Side-chain substitutions in an antibody Fv against a copper chaperone

The starting design was an antibody Fv whose heavy chain (HC) and light chain (LC) loops sat against a largely helical face of the target, a copper chaperone from Actinomycetota. All structures were computer models, and the effects on binding were predicted from them rather than measured.

Target sequence: MSEQTYTVTGMTCDHCVRSVTEEIGGIDGVTGVVVDLPTGKVTVRSGTALDVADVRGAVEEAGYELTA

Starting design: VH: EVQLVQSGAEVKKPGASVKVSCKASGYTFTSSSIHWVRQAPGQGLEWIGKIRLRKGRITYRRKFQGRVTMTADTSTSTVYMELSSLRSEDTAVYYCARMERIPDRPSFLDYWGQGTLVTVSS VL: DVQVTQSPSSLSASVGDRVTITCRSSQSIEDNYGFKDLSWYLHKPGKAPQLLIYEISNRASGVPDRFSGSGSGTDFTLTISSLQPEDFATYYCQQEGLFSITFGQGTKVEIK

Co-folded model of the target and the binder:
Amino acid sequence: MSEQTYTVTGMTCDHCVRSVTEEIGGIDGVTGVVVDLPTGKVTVRSGTALDVADVRGAVEEAGYELTA
Amino acid sequence: EVQLVQSGAEVKKPGASVKVSCKASGYTFTSSSIHWVRQAPGQGLEWIGKIRLRKGRITYRRKFQGRVTMTADTSTSTVYMELSSLRSEDTAVYYCARMERIPDRPSFLDYWGQGTLVTVSS
Amino acid sequence: DVQVTQSPSSLSASVGDRVTITCRSSQSIEDNYGFKDLSWYLHKPGKAPQLLIYEISNRASGVPDRFSGSGSGTDFTLTISSLQPEDFATYYCQQEGLFSITFGQGTKVEIK
Repeated sequence: MSEQTYTVTGMTCDHCVRSVTEEIGGIDGVTGVVVDLPTGKVTVRSGTALDVADVRGAVEEAGYELTA
Repeated sequence: EVQLVQSGAEVKKPGASVKVSCKASGYTFTSSSIHWVRQAPGQGLEWIGKIRLRKGRITYRRKFQGRVTMTADTSTSTVYMELSSLRSEDTAVYYCARMERIPDRPSFLDYWGQGTLVTVSS
Repeated sequence: DVQVTQSPSSLSASVGDRVTITCRSSQSIEDNYGFKDLSWYLHKPGKAPQLLIYEISNRASGVPDRFSGSGSGTDFTLTISSLQPEDFATYYCQQEGLFSITFGQGTKVEIK
């Protein structure tokens, strides 16, 4: 089991959280997604470590930006 | 004005495939998703899946996994849905519908195509 | 997938009647990461479906105020306070789960 935290910019409301949760949750192996909206922190649980490029693609599909 | 215009009716034999097109106009194509929904005669609405157009990510309903393929051509603002291994129970009106993905706004299926009748018969 | 069941399957009513349609979800809407993704659609033969209510209780643009939605948890209702001639149609509730969309089986509202 792996757990990684990312920072996502541009999220300002519940609809933003819904989109990010959907797209990241759709990556193979993801078992949990927790978004802390005030900080933009997104914690992702997965069976194996995720490729950051996959996480970035999901975040960009949702309409936001993965920073650092 | 937002429009979704679908290809015309199709008649197919069991075992064949059908590809339905949905041409979008009047909005920014890549900021949305296109959903496919069908209605068989005497039945309710059934969601098939969606293609999200910003990065091209796709989700199929499990029931259709393996038989459905969704694609998009951004140069023509057109989405396609192909359903293979057709059976008589696939006879339905197939709709495409838009869900706009604008940050900070709720999402729902707001504009629908006119529907495409697909008839599967021997 | 989340299952959604509507009640009744059909009903007969007169112009001016108050109509209530219920929708029950197999999973609490709060268990969908807290997202309130429950909508109501109207569908007439030969026409595409039309959105009426989104996020449980918000009327879509141009929808008359005789339509209202309510509910929480697993139980939701659509109410038409005074049925008009143009309201005879089939009504669908729709829940958007994280990965799929499910429509109820529909409620046909017919003229008495």

Residues were numbered sequentially along each chain, and those without an HC or LC label belong to the target. A basic stretch of CDR-H2 faced a cluster of glutamates: HC K50 paired with E22, HC R52 with E22 and E23, HC K55 with E60 and HC R57 with E23, while the loop's backbone hydrogen-bonded to E61. CDR-H3 reached T12, C13, H15 and Y64, and LC F35, LC D37 and LC E96 gathered around R18.

The first round tried HC R57F, and predicted affinity fell sharply. The arginine had formed a salt bridge with E23, bonded to its backbone and lain against A58 and E61. The variant could not be placed reliably, perhaps because a phenyl ring offers neither the charge nor the hydrogen bonds of a guanidinium group.

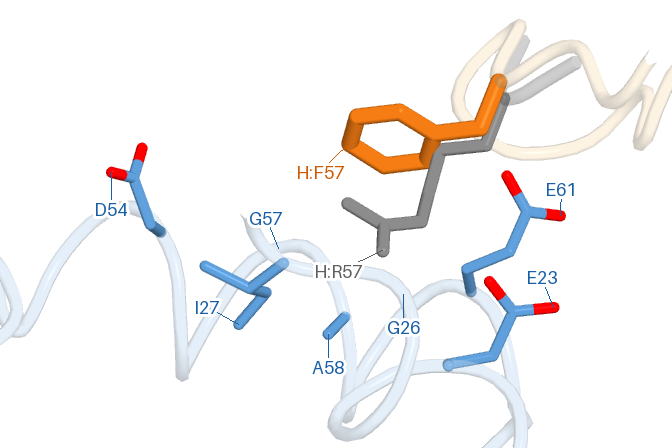
HC R57F overlaid on the earlier pose near E23, A58 and E61, with the old side chain gray, the new one orange and target residues blue. Throughout, dashed lines are the polar contacts of just the one model drawn; a bond that most other predictions lack is treated as absent in the text.

With HC R105Q, computed binding was essentially unchanged, and the starting design remained the running best. Arginine and glutamine both only grazed H15, so the charge apparently contributed little there.

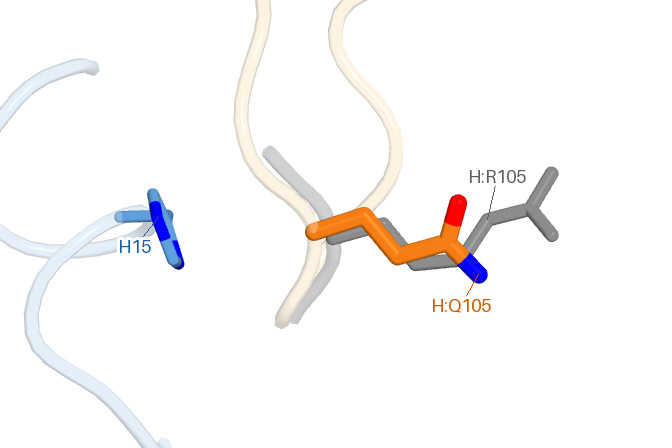
HC R105Q beside target H15.

HC R52N ranked lower than the running best. The arginine had bridged E22 and E23 while resting against E61, and no dependable binding mode emerged without it. Asparagine is polar, but was probably too short to span the glutamates and had no charge to offer them.

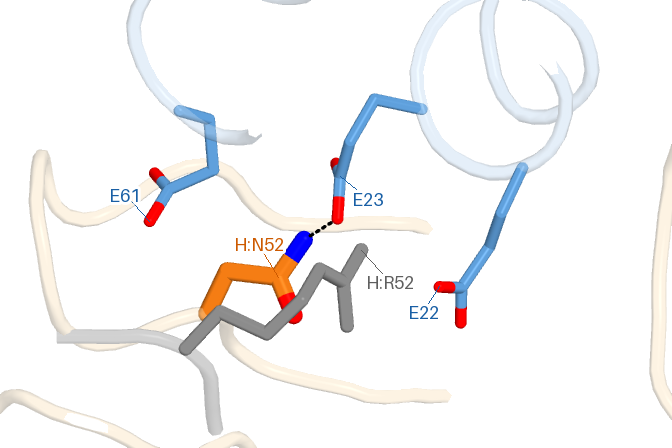
HC R52N with target E22, E23 and E61.

The next round made HC P103F in CDR-H3, and the modelled interface deteriorated. Proline had rested on Y64, whereas phenylalanine lay against C13 and C16. Hydrogen bonds from HC D104 to T12 and from LC E55 to H15 disappeared, suggesting that the larger ring was accommodated at the expense of nearby polar contacts.

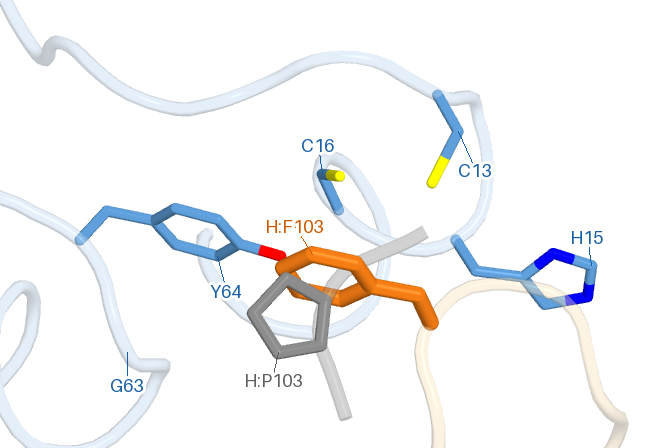
HC P103F among target C13, H15, C16 and Y64.

LC F99N left predicted affinity about level and was not kept. The ring had touched G25, and the asparagine met E22 and G26 instead. LC Y33 gained contact with V33 and LC L98 with G25, but R18 lost its packing with LC E96 and its bond to the LC G97 backbone, so gains and losses may have cancelled.

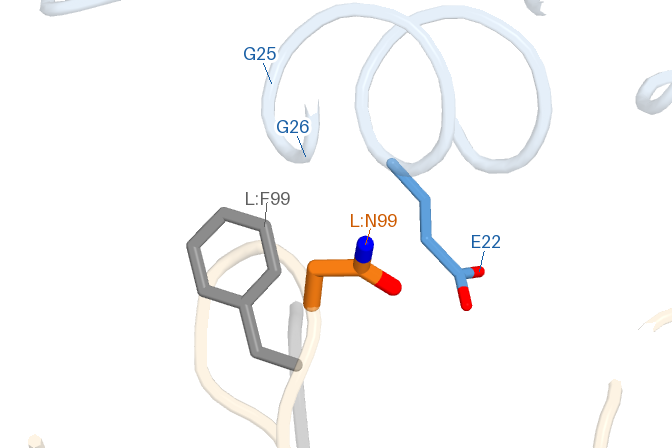
LC F99N near target E22, G25 and G26.

When HC K55D and LC F35W were introduced together, predicted binding was weaker. The lysine had paired with E60, while the aspartate, presumably unwelcome beside other acids, found no lasting partner. The tryptophan stayed on R18 but exchanged V17 for D14. The pose also shifted, and HC R54 lost its backbone bond to E61. This round could not apportion the loss between the substitutions.

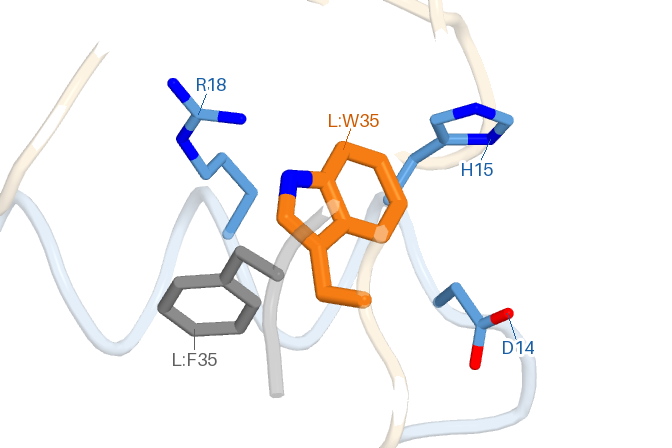
LC F35W near target D14, H15 and R18, with the old binder overlaid on the new pose.

Computed binding went down steeply with HC R52I. The salt bridges to E22 and E23 were no longer possible, and the model settled on no clear placement. Since neither a polar nor a hydrophobic neutral residue had matched arginine, its reach and positive charge were the likely requirements.

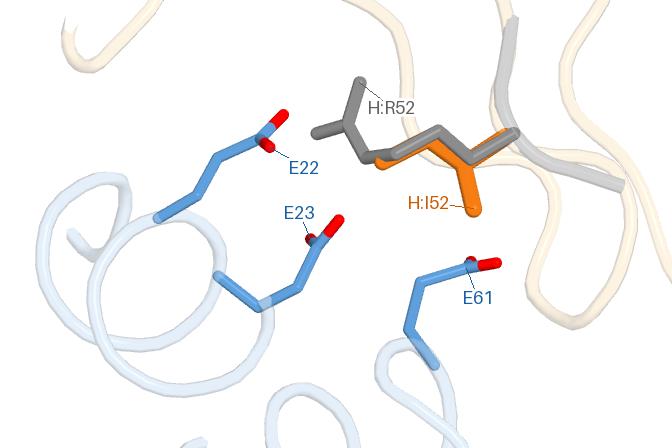
HC R52I superimposed on the earlier pose, with target E22, E23 and E61.

HC G56N lowered predicted affinity. The glycine backbone had hydrogen-bonded to E61, but asparagine made no persistent contact, and the neighbouring backbone bond from HC R57 to E61 went too. Glycine can adopt conformations that are costly for other residues, and that freedom may have let the loop curl around the carboxylate.

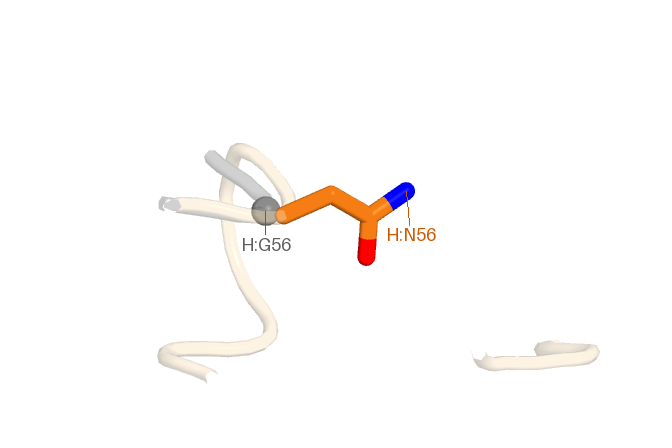
HC G56N, with the old binder overlaid on the new pose and no target residue near enough to draw.

The following round combined HC R57F with LC E96D; the modelled interface improved, and this variant became the running best. The phenylalanine gave up the salt bridge to E23 and lay against target G57 and E61. LC D96 kept the salt bridge to R18 without the glutamate's close approach to E22, and HC R101 gained a salt bridge to E61. Shortening the acid plausibly relieved repulsion. Because HC R57F alone had ranked far lower, LC E96D evidently mattered, although whether the ring helped in its presence remained unresolved.

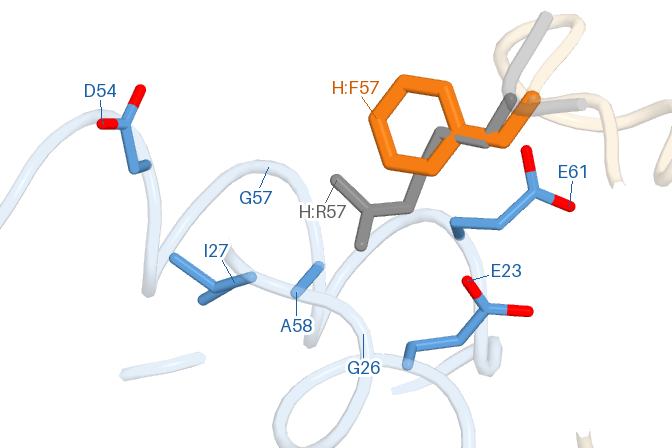
HC R57F with target E23, G57, A58 and E61.

On this background, HC K50R with LC F99H ranked far lower. The lysine had paired with E22 and the phenylalanine had covered E22, G25 and G26, but the variant had no trustworthy pose. A bulkier cation, a more polar ring or both could have upset the fit around E22.

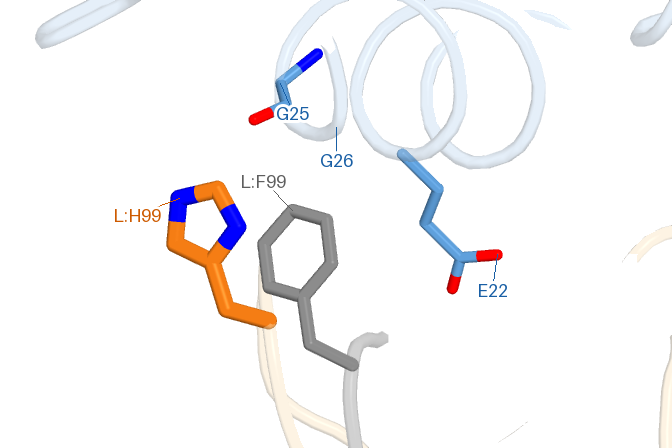
LC F99H beside target E22, G25 and G26.

Predicted binding was much weaker for HC M99W together with LC F35S. The methionine had made no consistent contact, whereas the phenylalanine had spread over V17, R18 and T21. Serine removed that aromatic surface and tryptophan may have crowded CDR-H3, but the variant's placement was uncertain and neither effect was isolated.

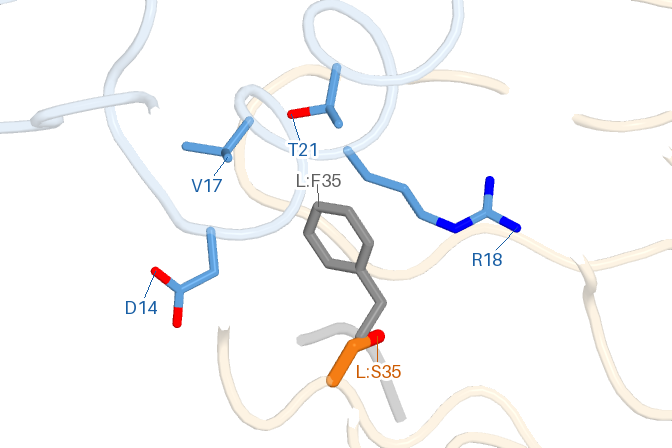
LC F35S overlaid on the earlier pose, with target V17, R18 and T21.

With HC R54L, the modelled interface deteriorated markedly. Arginine had donated hydrogen bonds to the backbone of E61 and A62 and touched G63. Leucine kept its own backbone bond and packing with E61, but its side chain could not satisfy the carbonyls at the end of this helix, a likely cause of the decline. The bond from HC G56 to E61 was also lost.

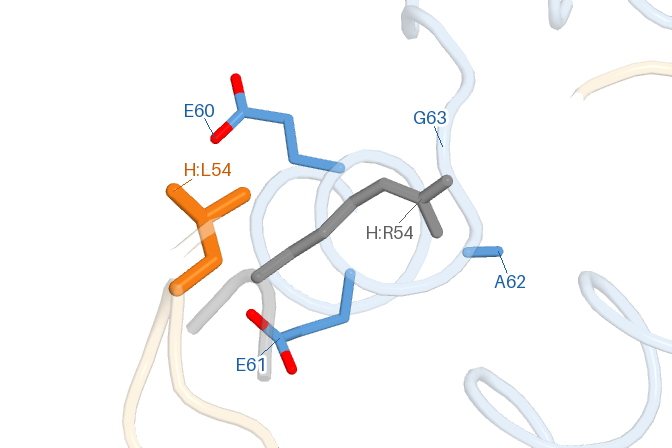
HC R54L against target E60, E61, A62 and G63.

HC G56D and LC F99L came next, and predicted affinity fell a long way. No reliable pose remained to show what became of the glycine's bond to E61 or the ring's contacts around G25. An acid beside E61 would be expected to repel it, though the leucine may have shared responsibility.

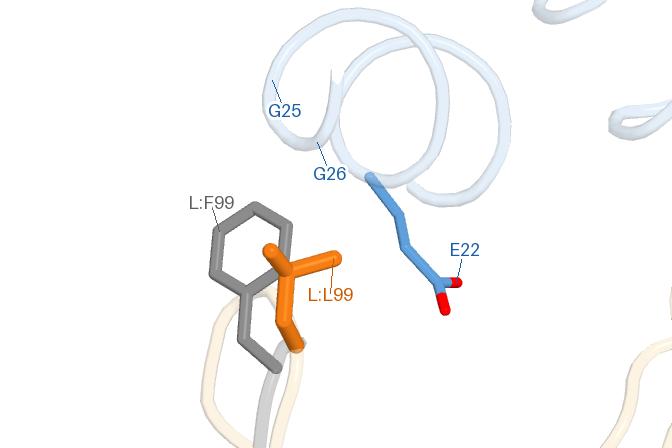
LC F99L superimposed on the earlier pose, near target E22, G25 and G26.

After HC S107P, computed binding went up, and the substitution was carried forward. Serine had only brushed R18, whereas proline packed against it. HC P103 gained contact with C16, although HC D104 lost its bond to T12. The proline ring probably supplied nonpolar surface for the arginine and may also have stiffened CDR-H3.

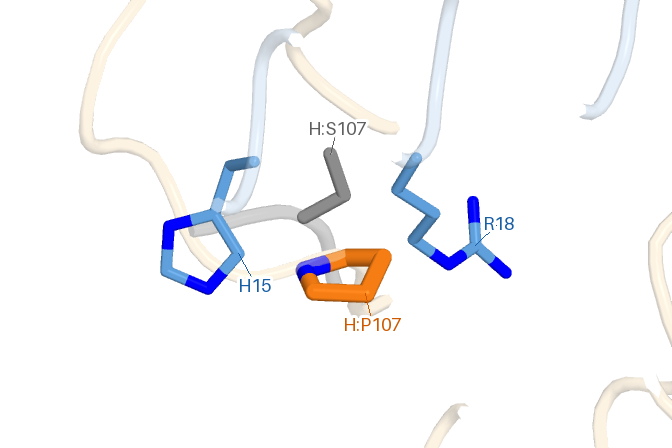
HC S107P with target H15 and R18.

HC R105S ranked higher and became the running best. Serine, like arginine, made only glancing contact with H15, so the contacts did not explain the gain. Loss of charge alone was a doubtful explanation, since glutamine had made no difference on the starting background.

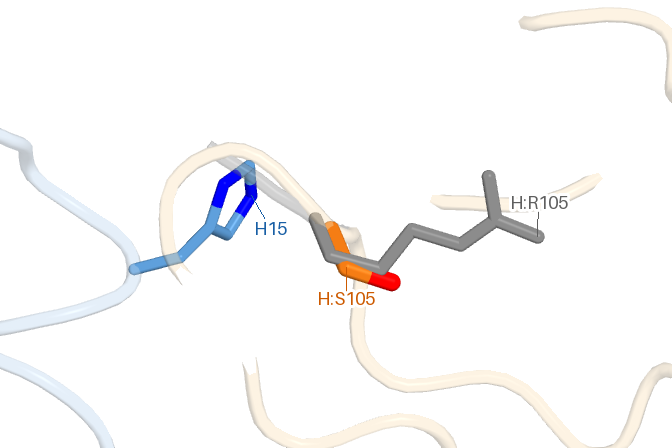
HC R105S next to target H15.

HC R54S made predicted binding far weaker, and the variant could not be positioned with confidence. Serine was presumably too short to reach the backbone of E61 and A62 or to lie against G63 as arginine had. Together with the leucine result, this pointed to a need for a long hydrogen-bond donor.

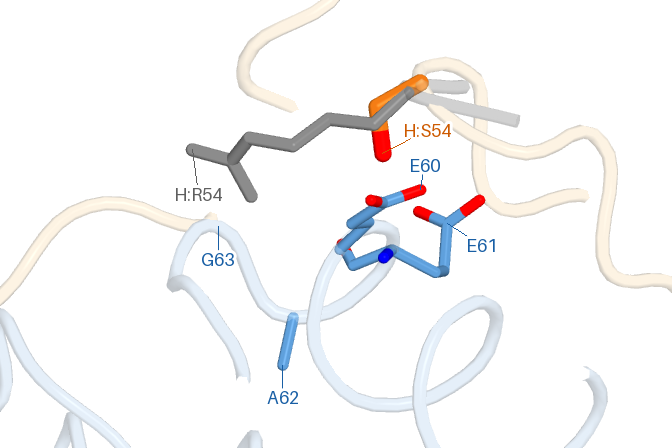
HC R54S overlaid on the earlier pose, with target E61, A62 and G63.

LC F35W was then tried alone, and computed binding went down. Tryptophan met V17, R18 and T21 just as phenylalanine had, but LC Y33 lost contact with V33. The larger ring may have displaced its neighbour without gaining a new partner.

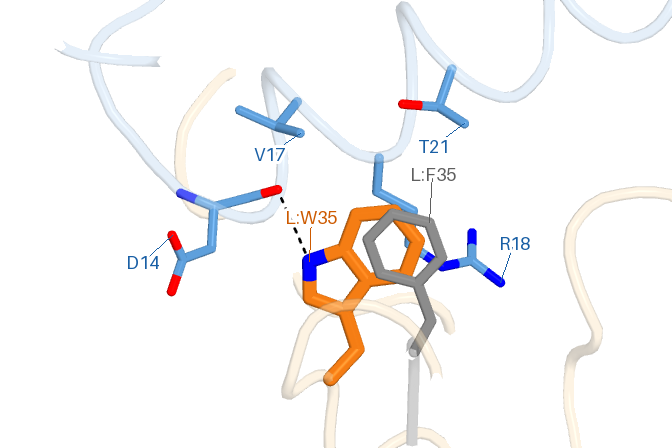
LC F35W among target D14, V17, R18 and T21.

The overall best design carried HC R57F, HC R105S, HC S107P and LC E96D. It ranked far higher than the start, and its interface was predicted with confidence.

Final design: VH: EVQLVQSGAEVKKPGASVKVSCKASGYTFTSSSIHWVRQAPGQGLEWIGKIRLRKGFITYRRKFQGRVTMTADTSTSTVYMELSSLRSEDTAVYYCARMERIPDSPPFLDYWGQGTLVTVSS VL: DVQVTQSPSSLSASVGDRVTITCRSSQSIEDNYGFKDLSWYLHKPGKAPQLLIYEISNRASGVPDRFSGSGSGTDFTLTISSLQPEDFATYYCQQDGLFSITFGQGTKVEIK

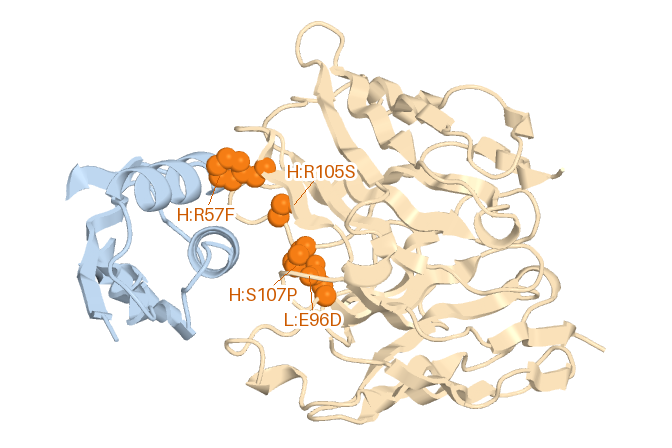
The final complex, with the target pale blue, the binder pale orange and side chains that differ from the start shown as orange spheres.

The predictions favored a binder that met the acidic patch of E22, E23, E60 and E61 with long, basic side chains: lysine at HC 50 and HC 55, and arginine at HC 52, HC 54 and HC 101. The evidence was clearest for HC R52, which bridged adjacent glutamates, and HC R54, which bonded to the backbone at a helix end. Glycine at HC 56 appeared to keep the loop's backbone on E61. Around R18, the models favored short acids at LC 37 and LC 96, with phenylalanine at LC 35 and proline at HC 107 for packing. Serine was preferred at the peripheral HC 105, and phenylalanine at HC 57 was favored only in company with LC D96.

The predictions argued against shorter, neutral residues at HC 52 or HC 54, a side chain at HC 56, and bulkier rings at HC 103 or LC 35. More tentatively, since the evidence came from paired substitutions, they also disfavored acids that reached toward the target's glutamates.